User: Which surface of the target does this nanobody cover? The target is a YCII-related domain-containing protein from Chloroflexota, possibly just one domain of it.

Target: MGSFSEVPLPDFIYLIHPLREGFFENPTEEENTAMEEHFQYLKTGMHTGQVVLAGPCLDDTFGLVVFQAQDETSAHAFMMEDPSIQKNVMMAELHPFRISLLGTR

Starting nanobody: EVQLQASGGGFVQPGGSLRLSCAASGYTGSIYAIGWFRQAPGKEREFVSAINLYGLGTTYYADSVKGRFTISRDNSKNTVYLQMNSLRAEDTATYYCAPFLRGSRVGGARGPDYWGQGTQVTVSS

The predicted pose of the binder on its target:
Amino acid sequence: MGSFSEVPLPDFIYLIHPLREGFFENPTEEENTAMEEHFQYLKTGMHTGQVVLAGPCLDDTFGLVVFQAQDETSAHAFMMEDPSIQKNVMMAELHPFRISLLGTR
Amino acid sequence: EVQLQASGGGFVQPGGSLRLSCAASGYTGSIYAIGWFRQAPGKEREFVSAINLYGLGTTYYADSVKGRFTISRDNSKNTVYLQMNSLRAEDTATYYCAPFLRGSRVGGARGPDYWGQGTQVTVSS
Repeated sequence: MGSFSEVPLPDFIYLIHPLREGFFENPTEEENTAMEEHFQYLKTGMHTGQVVLAGPCLDDTFGLVVFQAQDETSAHAFMMEDPSIQKNVMMAELHPFRISLLGTR
Repeated sequence: EVQLQASGGGFVQPGGSLRLSCAASGYTGSIYAIGWFRQAPGKEREFVSAINLYGLGTTYYADSVKGRFTISRDNSKNTVYLQMNSLRAEDTATYYCAPFLRGSRVGGARGPDYWGQGTQVTVSS
């Protein structure tokens, strides 16, 4: 059973960085709540197939989201809906990307 | 080393406007955004606005300034502007601009002592 709508969407990444210096050492309740909502946002995106992988650098340098969108405008909209960014906890940088290799764990 | 110079502050009546400038000099290849922060006496420094220096030039605004402030950049002059309209007494503060650096744990958290002096904005009737 085939699908005639199987043209792959372009890949993008966004990296997130905290805006406040004390975020990692002493997060506020508001910051913790925003990051919980951020996690749920990404879980929903993974469940729908839009998010390919996500996670933080364990040395605290950035968080990473690899995802798919139709174009840069759509990718930007997806990133800006992330609660961590909407609530001014995180700032992001968006980049077009290509998943050239994807392994299994 | 990158250096940022904030300017354009002044005295203005409520409802008035000011335009702040943040001029960048030096090597800027590690900067992905420039942001504005402000600090009133006795208060903690707070985020105001930021703009990405690549791609679509994504803009970010604190809720308290959305719809009143507009951030922009002039690529030819390595300058970021903050147009502040409909100013209110609570906007009175020293305004600082700061870089967001790739590879850093926290972008603008290094504060004005690291990136230079701020510019005073005073809104008074």

Advisor: It covers strand residues around the target's Met91 and Glu93, a helix bearing His76 and Met80, and acidic patches at Glu25 and Asp60. Numbering is sequential along each chain, not by an antibody scheme. All structures and binding changes here come from computation rather than observation.

User: The binder's Gly107, in CDR3, has no steady target contact. What does G107D do?

Advisor: It is predicted to diminish binding, and no reliable pose emerges. An added carboxylate may be repelled by the target's nearby Glu21 and Glu25.

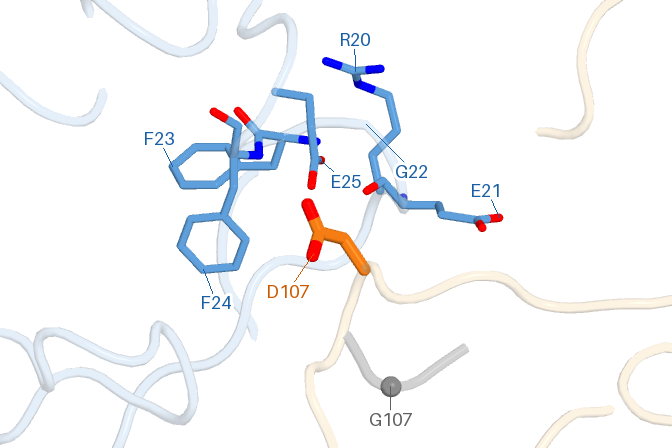
G107D is overlaid on the earlier pose near target Glu21 and Glu25, with the old side chain gray, the new one orange and target residues blue. In every panel, a dashed line is a polar contact in that particular model; the text follows the consensus of the predictions, so the two can differ.

User: What about L56F/G107P? The binder's Leu56, in CDR2, rests against target Glu72.

Advisor: The modelled interaction gets stronger, making this the best design so far. Phe56 touches the target's Glu72, His76 and Leu94, while Pro107 has no lasting contact. Binder Asp63 gains a hydrogen bond to target Asn88, though a few packing contacts elsewhere disappear. The ring probably covers more surface and proline may stiffen CDR3, but their contributions cannot be separated.

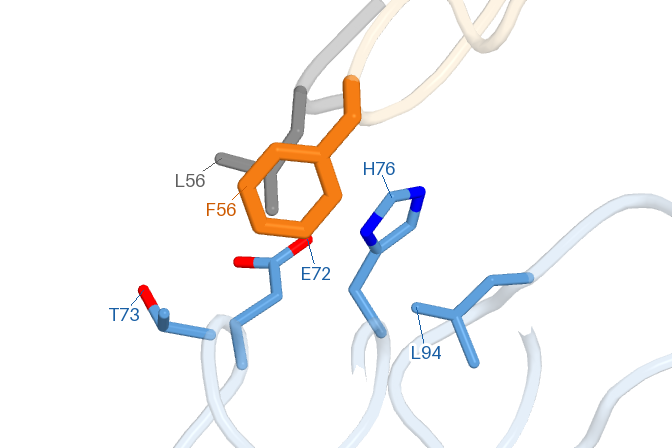
L56F is shown with target Glu72, His76 and Leu94.

User: Building on that, how does Y32W/F56G fare? The binder's Tyr32, in CDR1, hydrogen-bonds to target His17 and packs against it, Met91 and Glu93; Phe56 has the contacts just described.

Advisor: This variant is predicted to destabilize the complex greatly. Trp32 keeps the packing and adds target Ala92 but loses the hydrogen bond, and Gly56 loses touch with the target. Removing the phenyl ring is a plausible cause, although tryptophan may share the blame.

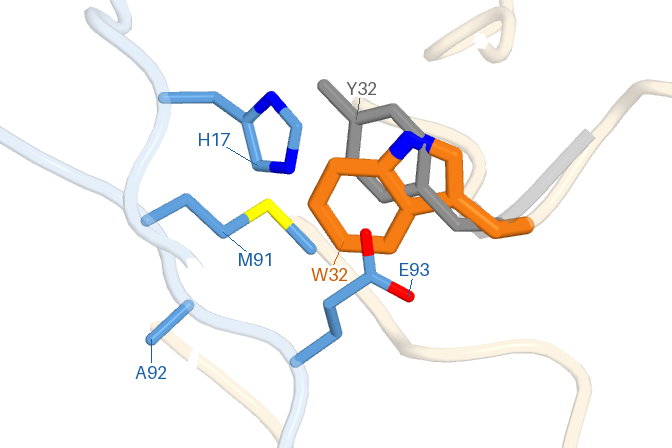
Y32W is shown with target His17, Met91, Ala92 and Glu93.

User: And N52Y/V106N? The binder's Asn52, in CDR2, hydrogen-bonds to the backbone of target Ala92, and Val106, in CDR3, leans on target Glu21.

Advisor: Predicted binding falls sharply, and the binder cannot be placed with confidence. Tyrosine may be too bulky where a small amide meets the strand, but the effect of Asn106 is unresolved.

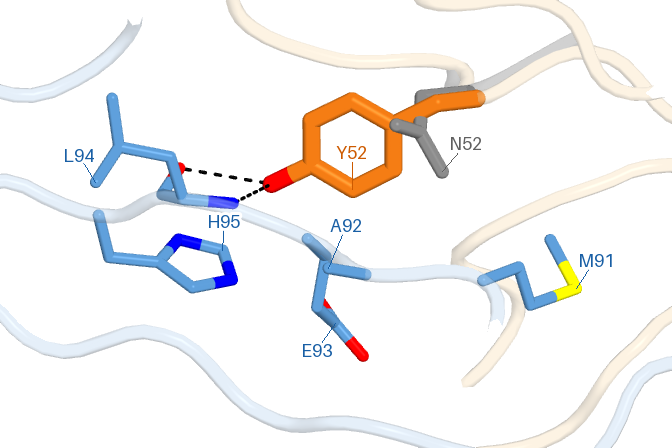
N52Y is shown beside target Met91, Ala92 and Glu93.

User: The binder's Thr58, in CDR2, hydrogen-bonds to target His76 and touches Met80. What happens with T58L?

Advisor: The modelled interaction gets much weaker, with no dependable pose. Leucine lacks the hydroxyl needed for that bond and may crowd the helix.

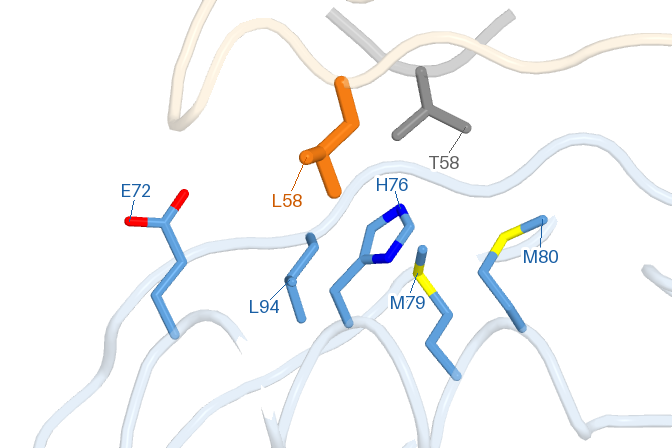
T58L is shown near target His76 and Met80.

User: How about Y32R/R102Y? Tyr32 sits on the target's His17, Met91 and Glu93, and the binder's Arg102, in CDR3, forms a salt bridge with that glutamate.

Advisor: The pair is predicted to diminish binding severely. Arg32 still hydrogen-bonds to and touches target His17 but leaves Met91 and Glu93, while Tyr102 only grazes Glu93. That glutamate loses both its packing partner and its counter-charge, which likely outweighs contacts gained elsewhere.

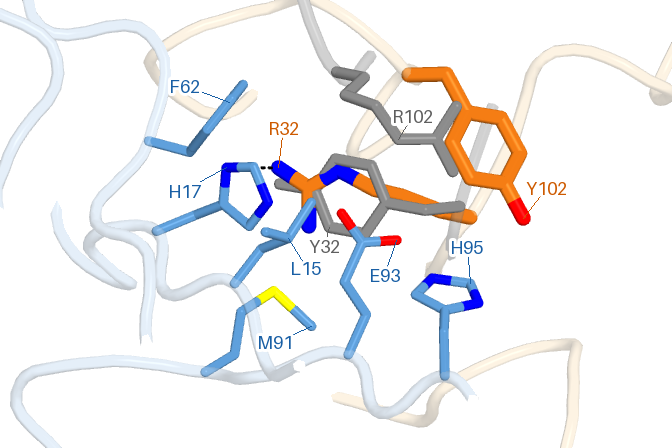
Y32R/R102Y is shown with target His17, Met91 and Glu93.

User: The binder's Arg105, in CDR3, forms salt bridges with target Glu25 and Asp60 and packs against Phe24 and Asp60. What does R105Y do?

Advisor: It is predicted to destabilize the complex strongly, leaving the pose uncertain. A neutral ring presumably cannot replace a long, positive side chain that reaches both acids.

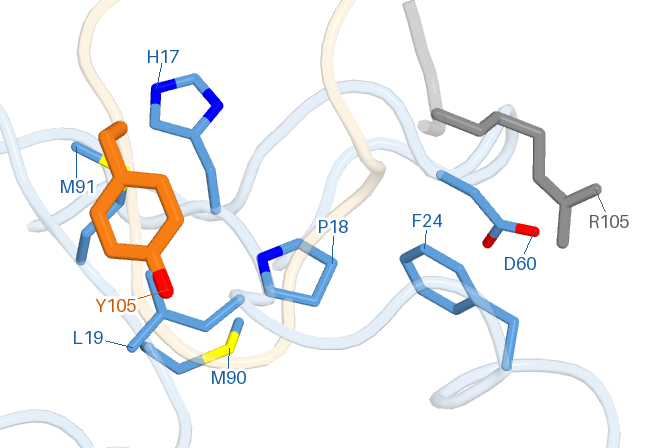
R105Y is overlaid on the earlier pose near target Phe24 and Asp60.

User: And Y32Q/R105H, replacing the tyrosine on target His17, Met91 and Glu93 along with that same arginine?

Advisor: Again the modelled interaction is far weaker and no trustworthy pose appears. Histidine is shorter and mostly uncharged at neutral pH, so it probably cannot bridge the acids either. Glutamine's share is unknown.

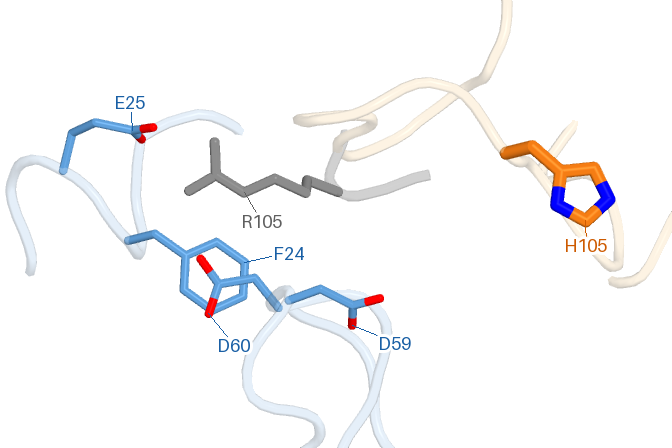
R105H is overlaid on the earlier pose near target Phe24, Glu25 and Asp60.

User: What does R102Y do alone, in place of the arginine paired with target Glu93?

Advisor: It is predicted to diminish binding, though less than Y32R/R102Y. Tyr102 merely brushes the target's Glu93 and His95. New contacts, including a salt bridge from binder Arg45 to target Glu21, apparently do not repay the lost charge pair. The comparison also suggests that Arg32 carries a cost of its own.

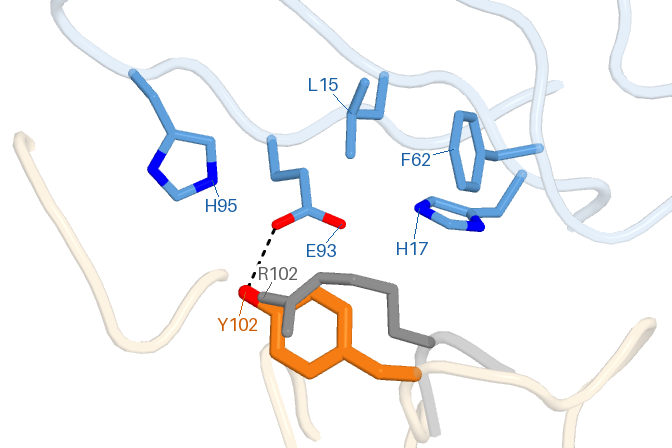
R102Y is shown with target Glu93 and His95.

User: Consider F56W/R102G. Phe56 lies against the target's Glu72, His76 and Leu94, and Arg102 pairs with its Glu93.

Advisor: A large loss of binding is predicted, with no convincing pose. Glycine cannot form the salt bridge and may loosen CDR3. Whether tryptophan alone would fit at position 56 remains open.

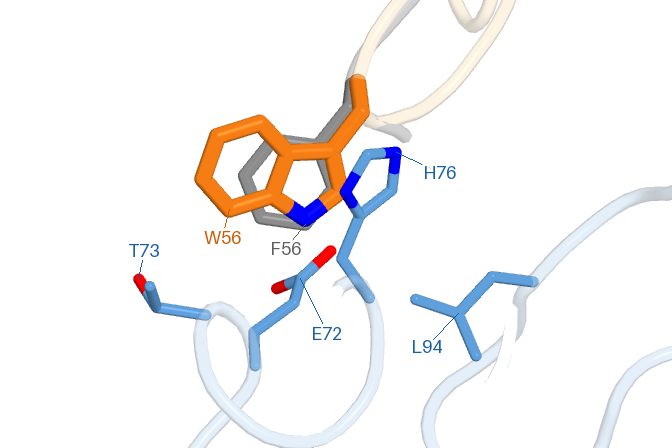
F56W is shown with target Glu72, His76 and Leu94.

User: What of A50E/N52L? The binder's Ala50, in CDR2, touches target Met91, and Asn52 bonds to the backbone of target Ala92.

Advisor: The complex is predicted to be much less stable, and the binder's placement is unreliable. Leucine's side chain cannot hydrogen-bond, and glutamate would put a charge against a nonpolar methionine. Either could be responsible.

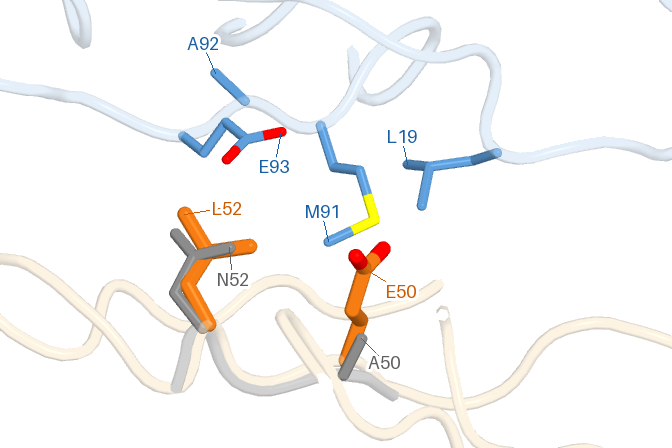
A50E/N52L is overlaid on the earlier pose near target Leu19, Met91 and Ala92.

User: How does Y32V/Y54D compare? Tyr32 engages the target's His17, Met91 and Glu93, while the binder's Tyr54, in CDR2, now has no steady contact.

Advisor: It is predicted to boost binding and becomes the best design so far. Val32 gives up target His17 but keeps Met91 and Glu93, and Asp54 just skims Leu94. The binder's Arg45 and Trp115 engage target Glu21 and its Phe100 reaches Leu19, while its Ala50 leaves Met91. Smaller side chains may let the binder settle better, but the same shifts occur with R102Y, so they cannot fully explain the gain.

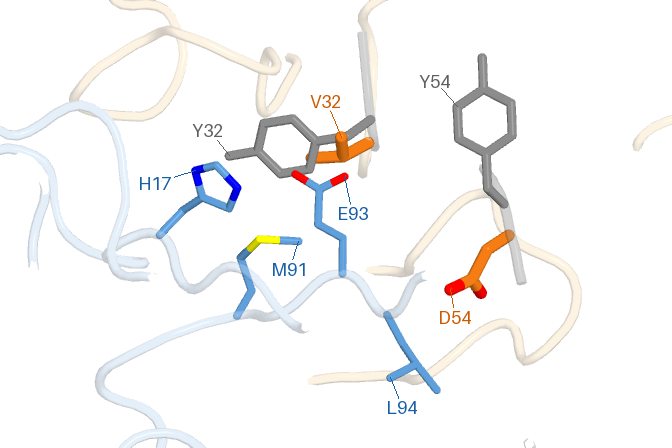
Y32V/Y54D is shown with target His17, Met91, Glu93 and Leu94.

User: From there, what does V32G/D54G do? Val32 packs against target Met91 and Glu93, and Asp54 is scarcely in contact with Leu94.

Advisor: The modelled interaction weakens drastically. Gly32 hardly reaches target Glu93, and Gly54 holds no contact. Binder Arg105 also loses its packing and its salt bridge to target Glu25. The glycines may remove useful bulk and loosen the loops, with effects reaching CDR3.

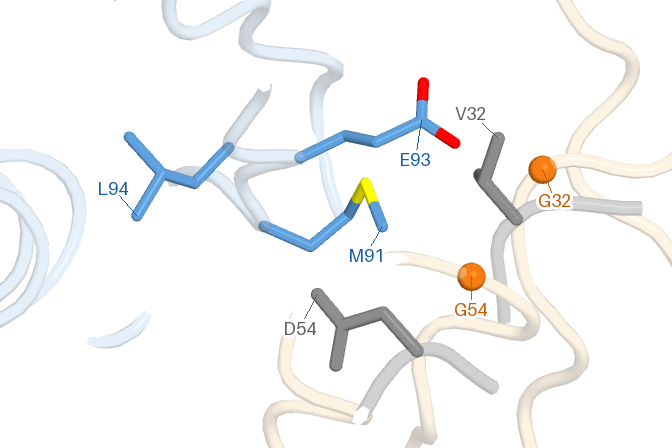
V32G/D54G is shown with target Met91, Glu93 and Leu94.

User: The binder's Val106 now rests on target Glu21 and Phe24. What about V106S?

Advisor: This substitution is predicted to stabilize the complex, so it is carried forward in the best design so far. Ser106 has only a glancing contact with target Pro18, but binder Pro107 now packs against the target's Leu19 and Glu21. The smaller residue seems to let its neighbour move in.

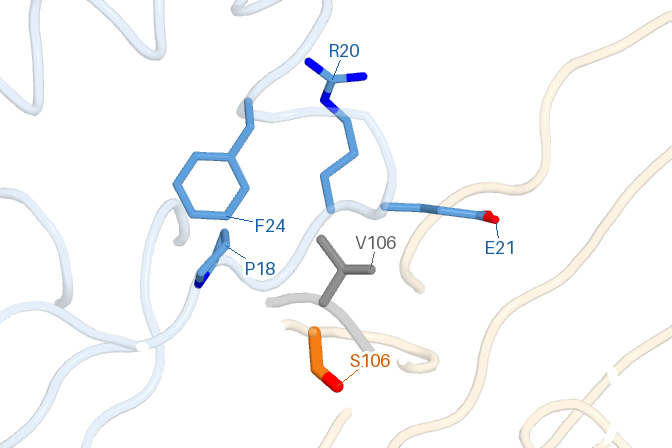
V106S is shown with target Pro18, Glu21 and Phe24.

User: And N52D, at the asparagine bonded to the backbone of target Ala92?

Advisor: Predicted binding drops steeply. Asp52 loses the hydrogen bond and barely reaches the target's Met91 and Ala92, and binder Pro107 loses its packing. Aspartate matches asparagine in size but cannot donate to a backbone carbonyl, and target Glu93 may repel it. The amide therefore seems important, consistent with the tyrosine and leucine variants.

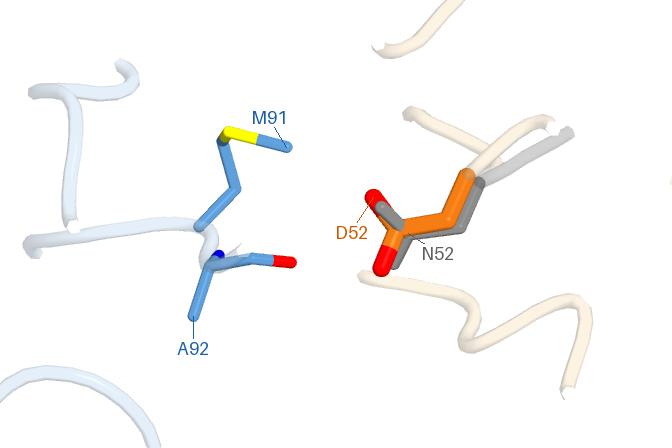
N52D is shown with target Met91 and Ala92.

User: What happens with V32Y, restoring tyrosine where valine touches target Met91 and Glu93?

Advisor: The modelled interaction gets weaker. Tyr32 regains its hydrogen bond and packing with target His17, but binder Pro107 loses target Leu19 and binder Trp115 loses target Glu21. The larger ring may shift the binder, trading distant contacts for local ones. In this background, the predictions favor valine itself.

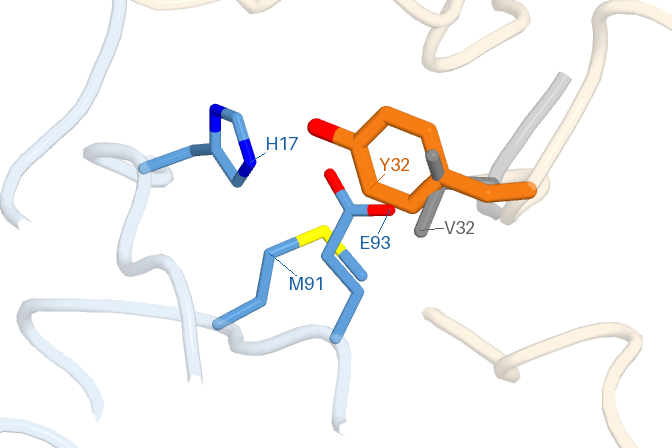
V32Y is shown with target His17, Met91 and Glu93.

User: Which design is best overall?

Advisor: The one carrying Y32V/Y54D/L56F/V106S/G107P. It is predicted to bind far more strongly than the start, with a confidently modelled interface.

Final nanobody: EVQLQASGGGFVQPGGSLRLSCAASGYTGSIVAIGWFRQAPGKEREFVSAINLDGFGTTYYADSVKGRFTISRDNSKNTVYLQMNSLRAEDTATYYCAPFLRGSRSPGARGPDYWGQGTQVTVSS

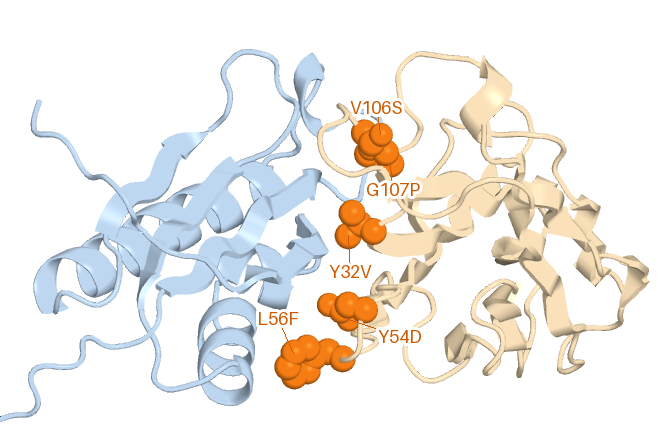
The final complex shows the target in pale blue, the binder in pale orange and side chains that differ from the start as orange spheres.

User: What does this target want from a binder?

Advisor: The predictions favor positive charges facing its acids: binder Arg105 at target Glu25 and Asp60, and Arg102 at Glu93. They favor small hydrogen-bonding side chains, with binder Asn52 at the target's Ala92 backbone and Thr58 at its His76. An aromatic ring at binder position 56 appears to suit the target's Glu72, His76 and Leu94, though it is never introduced alone.

Compact residues are preferred elsewhere: binder Val32 against target Met91, and Ser106 beside Pro107, which packs on target Leu19 and Glu21. The binder's Phe47, Tyr60 and Phe100 cover target Leu19, the latter two also Met91, while its Arg45 and Trp115 meet target Glu21 and its Tyr61 and Asp63 bond to target Asn88. These supporting positions are never varied.

The predictions argue against removing the binder's arginines at 102 and 105, disrupting its hydrogen bonds at 52 and 58, placing aspartate at 52 or 107, or paring contact residues down to glycine. An extra local contact, as with Tyr32, does not guarantee stronger predicted binding.